User: The target is acylphosphatase from Methanolobus: MQDVNTNAEAHASATILVSGRVQGVYFRKFTVDNATELGLTGFAKNLPDGRVEVVAEGKRADIEKLLGLLGEGPSHAAVKDLDVNWSSYSGKFTDFRIHR

The starting nanobody, numbered sequentially along its chain, is: QVQLQESGGGLVQAGGSLRLSCAASGSVTSSDLMGWYRQAPGKQREFVAISLDTVANPAGSVKGRFTISRDNAKNTVYLQMNSLEPEDTAVYYCNVNVGEGRYWGQGTQVTVSA

Predicted starting complex, target first:
């Protein structure tokens, strides 16, 4: 068994903190649309400090695709940082939505 | 432990090209997120590009001019920088996320003269 294949197929959780010009530019909608297309569950939430918190669960490989899309962001966003923390899959989410 | 070594920076005239390299050593695998960031004097560090095993996306501000690629056999990520502008002058940093840790290189200076 290969570690890469096992990791890619494993379900995981990631908490992603996105910094920059990322609020008020449809970043959460961009995130929800892409994450839903990828079959991920979780949420995107604006934080009081100006960051967007994204919690995404599903296959590791699909979370990695979402990370690539978050780095680009929607056209009016300017991403300054992506801080990614991996953790164990919880299975507590049933869809992907904007969290207030 | 993870160590990152950036190279390839230098002085170039506007319109020119540079290729940056970042070699990772230690417990880095092809599934670990590697990326490039940059910081101009007096400015906040900003995201430039990320590379995962199968995914590579540049930031919108450099889309079409910068290309990120990865050689998994060497645990090395590259940033090909074309059509350079004076505004691209910055220290460029390589970054990797391994498990729950973030590691940074020392940076490589890119200076673009008018």
């Amino acid at each position: 068994m290969q570690d890469v294949n096992t990791n890619a197929e494993a379900h995981a959780s990631a908490t992603i903190l996105v910094s920059g010009r990322v609020q008020g530019v449809y970043f959460r909608k961009f995130t929800v649309d892409n994450a839903t297309e990828l079959g991920l569950t979780g949420f995107a939430k604006n934080l009081p400090d100006g960051r967007v918190e994204v919690v995404a669960e599903g296959k590791r490989a699909d979370i990695e695709k979402l990370l690539g899309l978050l780095g680009e962001g929607p056209s009016h966003a300017a991403v300054k940082d992506l801080d990614v923390n991996w953790s164990s899959y919880s299975g507590k989410f049933t869809d992907f939505r904007i969290h207030r | 432990q993870v160590q990152l070594q950036e190279s390839g920076g230098g002085l170039v005239q506007a319109g020119g090209s540079l290729r940056l390299s970042c070699a990772a050593s230690g417990s880095v695998t092809s599934s670990d997120l590697m990326g490039w960031y940059r910081q101009a004097p007096g400015k906040q560090r900003e995201f430039v590009a990320i590379s995962l095993d199968t995914v590579a996306n540049p930031a919108g501000s450099v889309k079409g001019r910068f290309t990120i690629s990865r050689d998994n056999a060497k645990n090395t990520v590259y940033l090909q920088m074309n059509s350079l502008e004076p505004e691209d002058t910055a220290v460029y940093y390589c970054n990797v996320n391994v498990g729950e840790g973030r590691y940074w290189g020392q940076g490589t200076q890119v200076t673009v003269s008018a």

All structures and binding changes here are computed, not measured.

The binder's Arg102, in CDR3, forms a salt bridge with target Asp81, hydrogen-bonds to Leu82's backbone and rests against Asp83. Is Arg102His expected to increase affinity?

Advisor: No; a large decrease is expected, so the starting design remains the template. No reliable binding pose emerges. Histidine, shorter and mostly uncharged, probably cannot replace the salt bridge.

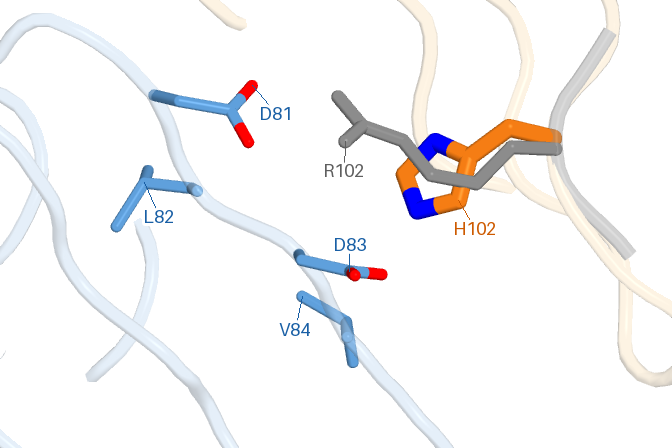
Arg102His, overlaid on the template's pose, with the old side chain gray, the new orange, and target Asp81 to Val84 blue. Here and below, any dashes link polar atoms that lie close in one sampled model; a bond that most other predictions lack is treated as absent in the text.

User: The binder's Ser31, in CDR1, makes a backbone hydrogen bond to target Arg60, and its Pro58, in CDR2, grazes target Glu72. In which direction do Ser31Leu and Pro58Ala push binding?

Advisor: Sharply upward in the prediction, making this the template. Leu31 has no stable contact and Ala58 still grazes Glu72, but binder Leu52 now meets target Leu67, while binder Asp53 and Thr54 gain backbone hydrogen bonds to target Glu64. Removing proline may let CDR2 settle against the target helix, though neither change is isolated.

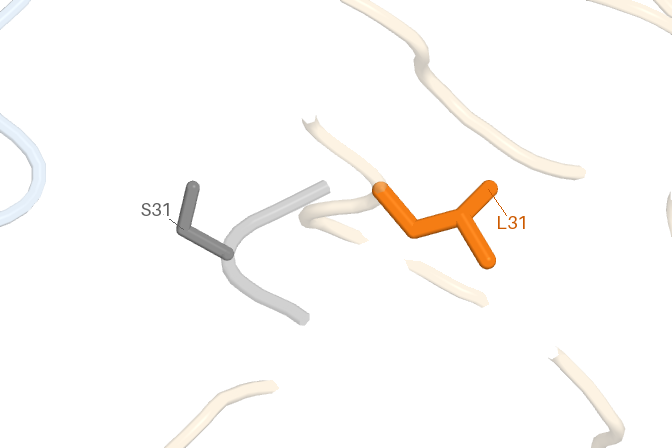
Ser31Leu, with the old binder overlaid on the new pose and no target residue close enough to draw.

User: The binder's Arg102 still holds target Asp81 and Leu82. How does Arg102Tyr rate?

Advisor: Very harmful to predicted binding, with no dependable pose. A neutral ring presumably cannot match arginine's attraction to Asp81.

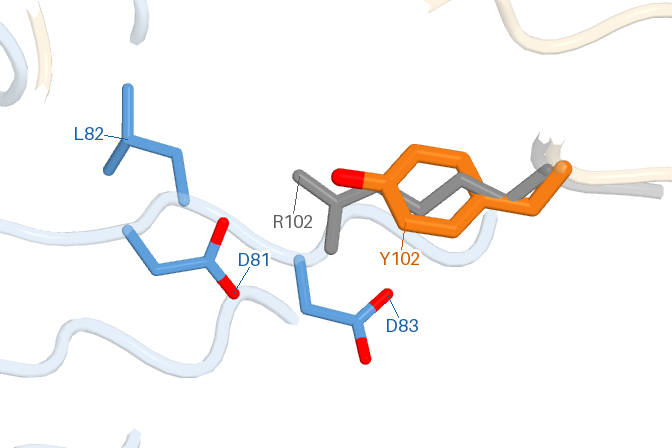
Arg102Tyr, overlaid on the template's pose, beside target Asp81, Leu82 and Asp83.

User: The binder's Ala59 brushes target Gly71 and Glu72. Does Ala59Asp make binding less effective?

Advisor: Yes, far less effective, as modelled. The binder's placement becomes uncertain, perhaps because aspartate repels Glu72.

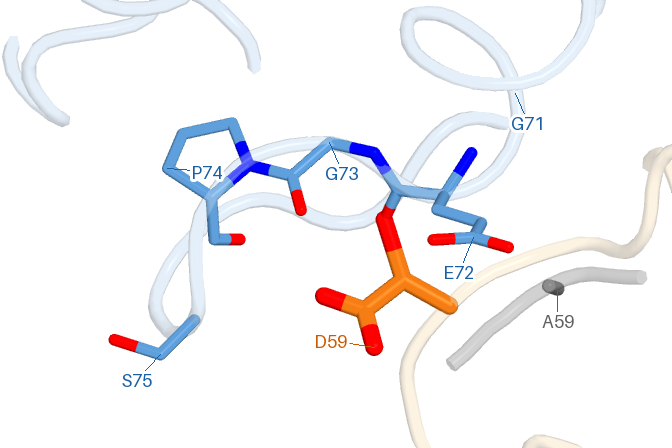
Ala59Asp beside target Gly71 to Ser75.

User: The binder's Val55 lies against target Glu64 and Lys65. Is Val55Arg, with Ala59Arg beside target Gly71 and Glu72, expected to increase affinity?

Advisor: No; a large decrease is expected, and no convincing complex forms. Arg55 might crowd the helix or repel Lys65, but either change could be responsible.

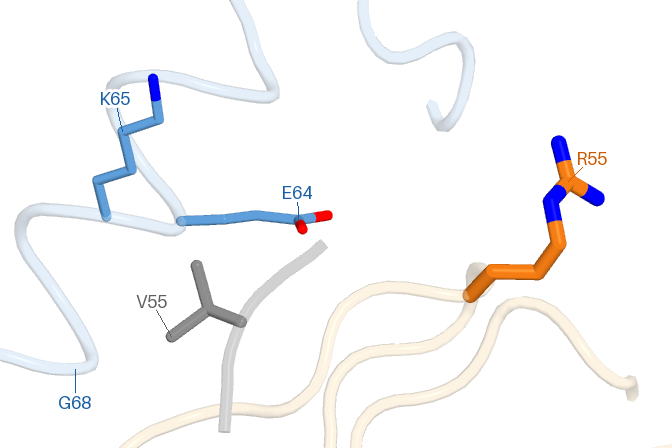
Val55Arg, overlaid on the template's pose, beside target Glu64, Lys65 and Gly68.

User: The binder's Leu52 nestles against target Glu64 and Leu67. Which way does Leu52Arg push binding?

Advisor: Steeply downward, by prediction, leaving no trustworthy pose. A long, charged side chain probably fits poorly against nonpolar Leu67, even with an acid nearby.

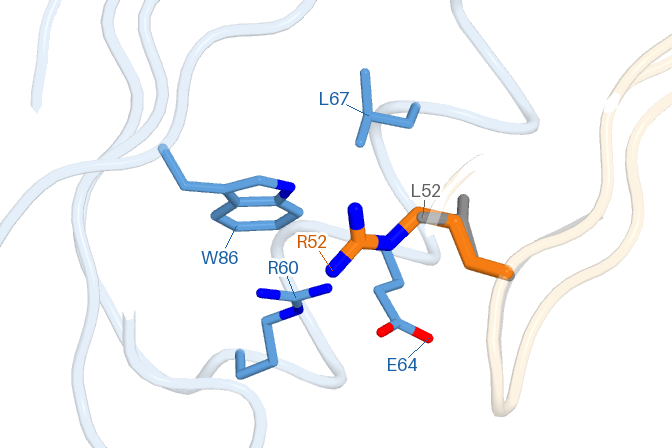
Leu52Arg, overlaid on the template's pose, beside target Arg60, Glu64, Leu67 and Trp86.

User: How does Val55Leu rate, where the binder's valine meets target Glu64 and Lys65?

Advisor: Most likely very harmful, according to the prediction. There is no reliable pose to explain it, but leucine is also nonpolar, which suggests a problem of size or shape.

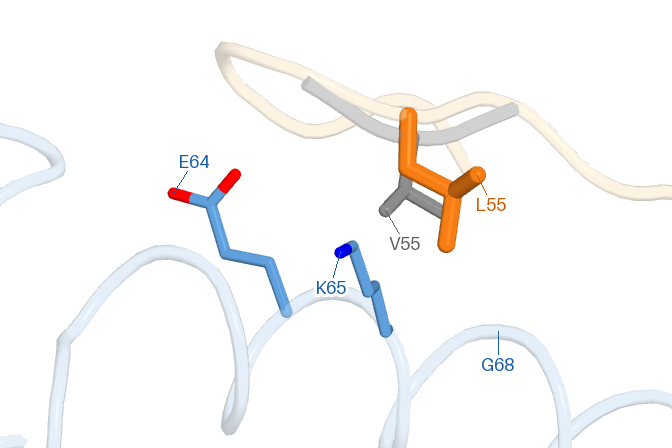
Val55Leu beside target Glu64, Lys65 and Gly68.

User: The binder's Asp53 bonds through its backbone to target Glu64, despite their like charges, and its Ala58 skims target Glu72. Do Asp53Glu and Ala58Pro make binding less effective?

Advisor: Yes, predicted binding is much weaker. Neither new residue keeps a stable contact, and binder Lys63 loses its packing against Glu72. Restoring proline may undo the earlier CDR2 fit, while glutamate keeps the unfavorable charge.

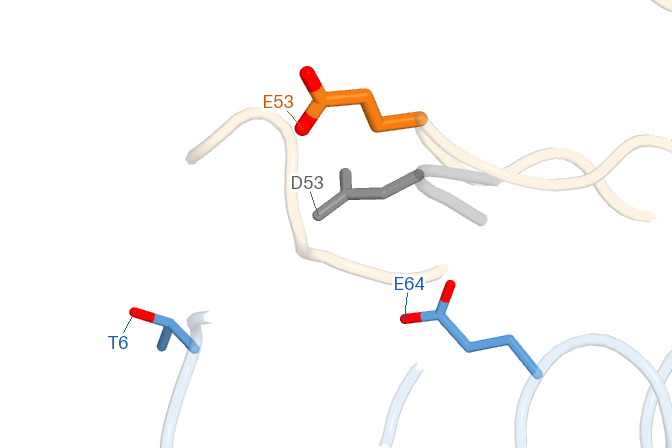
Asp53Glu beside target Thr6 and Glu64.

User: The binder's Leu52 touches target Glu64 and Leu67, and its Thr54 hydrogen-bonds to Glu64 through backbone and side chain. Are Leu52Met and Thr54Arg expected to increase affinity?

Advisor: No; a decrease is expected. Met52 keeps leucine's contacts. Arg54 forms a salt bridge with Glu64 and touches target Ala61, but approaches target Arg60, and binder Asp53 loses its backbone bond. That repulsion and loss may outweigh the new bridge.

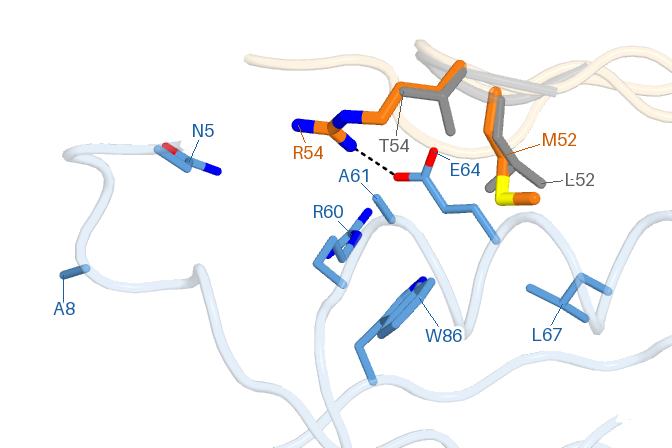
Thr54Arg and Leu52Met beside target Arg60, Ala61, Glu64 and Leu67.

User: Thr54Val removes the binder's hydroxyl that bonds to target Glu64, and Glu100Tyr replaces a CDR3 residue with no lasting contact. In which direction do they push binding?

Advisor: Nowhere much; predicted binding stays put, as does the template. Val54 keeps the backbone bond and leans on target Ala61 and Glu64, perhaps compensating for the hydroxyl. Tyr100 stays unengaged, and binder Phe47 loses its hold on target Lys80.

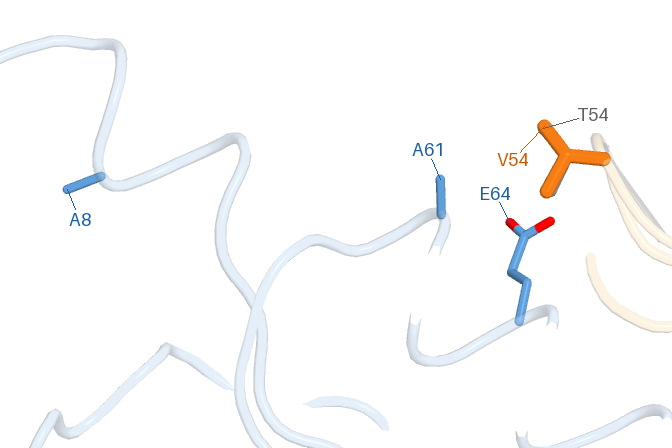
Thr54Val beside target Ala8, Ala61 and Glu64.

User: How does Asp53Pro rate, given the binder aspartate's backbone bond to the like-charged target Glu64?

Advisor: Beneficial, by prediction, and it joins the template. Pro53 gives up the hydrogen bond and rests against Glu64. Relief of charge repulsion is a likely reason.

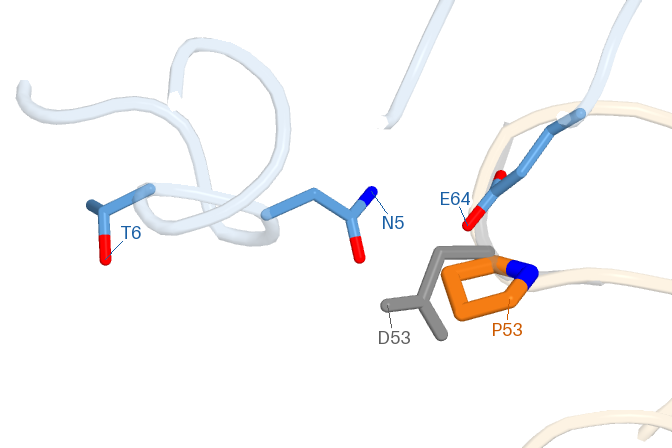
Asp53Pro beside target Asn5, Thr6 and Glu64.

User: The binder's Ala58 grazes target Glu72, and its Arg102 engages target Asp81, Leu82 and Asp83. Do Ala58Lys and Arg102Ile make binding less effective?

Advisor: Yes, far less effective in the prediction, with no credible pose. Losing the salt bridge would fit the earlier rounds at 102, though Lys58 may contribute.

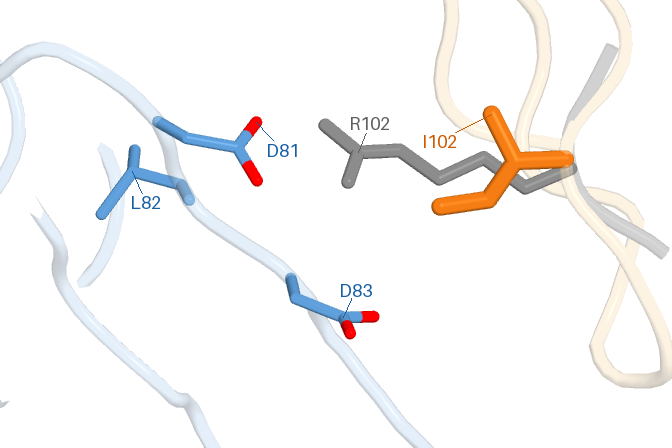
Arg102Ile beside target Asp81, Leu82 and Asp83.

User: The binder's Pro53 rests on target Glu64, and its Ala59 brushes target Gly71 and Glu72. Are Pro53Val and Ala59Tyr expected to increase affinity?

Advisor: No; little change is expected, and the template stands. Val53 makes a backbone bond to Glu64, Tyr59 covers Gly71 and Glu72 and bonds to target Gly68's backbone, and binder Leu31 meets target Arg60. Framework losses may cancel these gains: binder Tyr37 loses its bond to target Leu82, and binder Gln44 and Glu46 their packing against target Lys80.

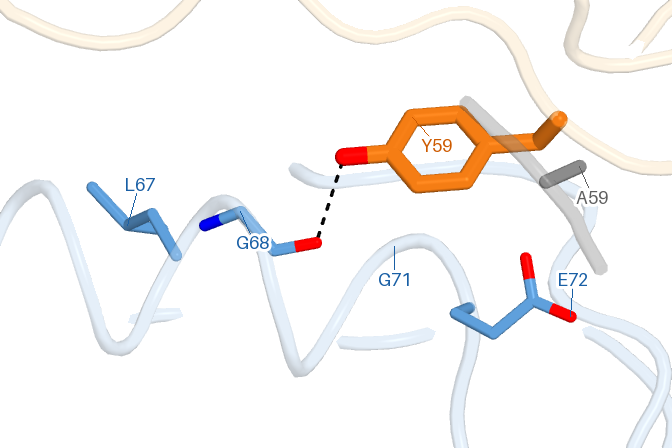
Ala59Tyr beside target Leu67, Gly68, Gly71 and Glu72.

User: In CDR3, Asn97 hydrogen-bonds to target Val84's backbone, while the binder's Val98 has no stable contact. Which way do Asn97Gln and Val98Ala push binding?

Advisor: Upward, as computed, and both enter the template. Gln97 bonds to the backbones of target Leu82 and Val84, Ala98 stays unengaged, and binder Thr54 gains a bond to target Ala61's backbone. Glutamine's longer reach plausibly suits this strand, though Ala98 could help indirectly.

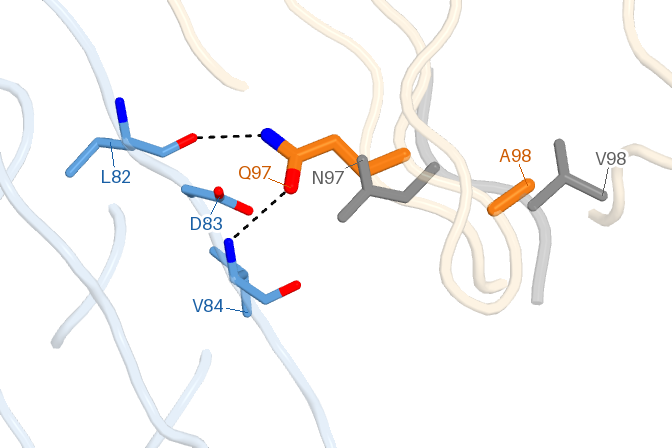
Asn97Gln and Val98Ala beside target Leu82, Asp83 and Val84.

User: The binder's Leu33 sits against target Val84, and its Ala58 skims target Glu72. How do Leu33His and Ala58Gln rate?

Advisor: Very harmful to modelled binding. Both contacts persist, binder Asp32 forms a salt bridge with target Arg60, and binder Tyr37 meets target Lys80. However, the template's hydrogen bonds from Leu31, Tyr37 and Phe47 to target Arg60, Asp81 and Lys80, respectively, disappear. Polar histidine may suit Val84 poorly, but its effect is not isolated.

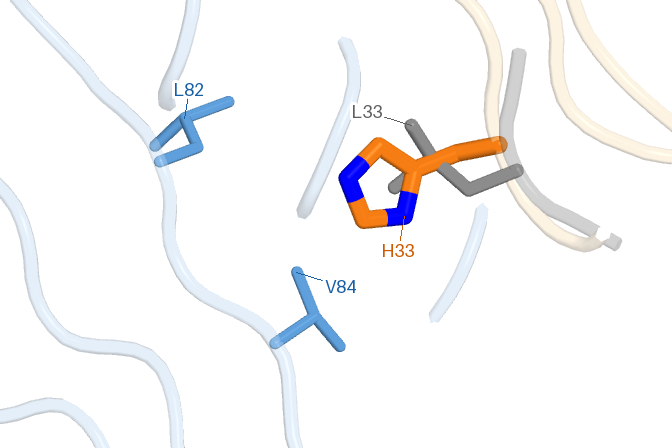
Leu33His beside target Leu82 and Val84.

User: Does Val55Tyr, at the binder's contact with target Glu64 and Lys65, make binding less effective?

Advisor: Yes, weaker binding is predicted. Tyr55 keeps those contacts and reaches target Gly68. Binder Asp32 pairs with target Arg60, and binder Tyr37 and Arg45 engage target Lys80. Yet binder Leu33 leaves target Val84, and the Leu31 and Tyr37 bonds to target Arg60 and Asp81 break. The bulky ring probably shifts the binder's seating.

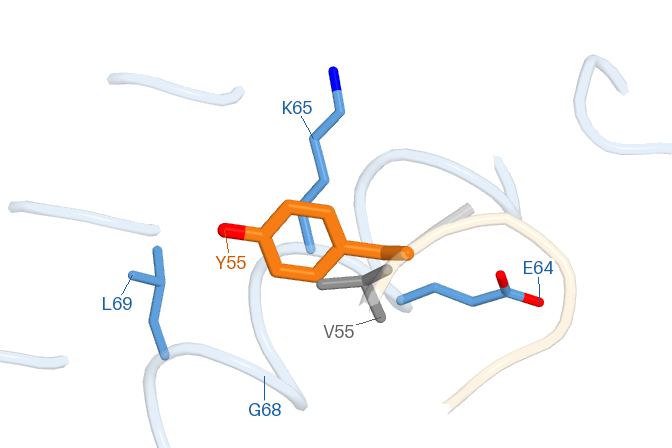
Val55Tyr beside target Glu64, Lys65, Gly68 and Leu69.

User: The binder's Thr54 touches target Ala61 and hydrogen-bonds to it and to Glu64. Is Thr54Glu expected to increase affinity?

Advisor: No; essentially no change is expected, so threonine stays. Glu54 lies against both residues and keeps the backbone bond to Glu64, suggesting the hydroxyl is dispensable.

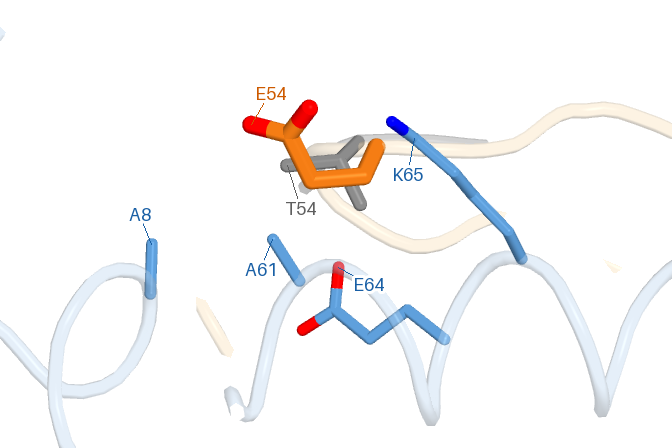
Thr54Glu beside target Ala8, Ala61, Glu64 and Lys65.

User: Which design is best overall?

Advisor: The template carrying Ser31Leu, Asp53Pro, Pro58Ala, Asn97Gln and Val98Ala has a confidently modelled interface and far better predicted binding than the start: QVQLQESGGGLVQAGGSLRLSCAASGSVTSLDLMGWYRQAPGKQREFVAISLPTVANAAGSVKGRFTISRDNAKNTVYLQMNSLEPEDTAVYYCNVQAGEGRYWGQGTQVTVSA

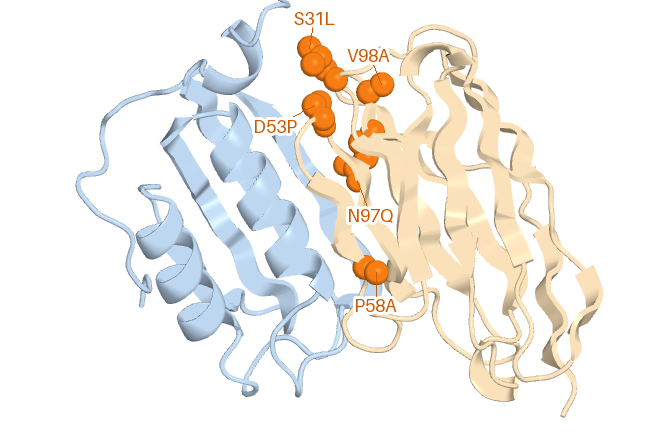
The final complex, with the target pale blue, the binder pale orange and the changed side chains as orange spheres.

User: What does this target want from a binder?

Advisor: Along the target's strand from Val79 to Val84, the predictions favor a long, positive Arg102 facing target Asp81, a Gln97 that reaches the strand's backbone, and a nonpolar Leu33 against Val84. The binder's aromatic Tyr37 and Phe47 also grip this strand, and its Lys63 pairs with target Glu72, though no round varies them.

Against the target's helix, they favor a CDR2 with nonpolar Leu52, an uncharged residue such as proline at 53, compact Val55 and probably alanine at 58, which is never changed alone. Binder position 54 bonds to target Glu64 through its backbone and appears to tolerate valine or glutamate.

The predictions argue against replacing the binder's Arg102, enlarging its Val55, or placing arginine at 52 or an acid at 53 or 59. They also suggest that added contacts bring little when existing ones along the strand are lost.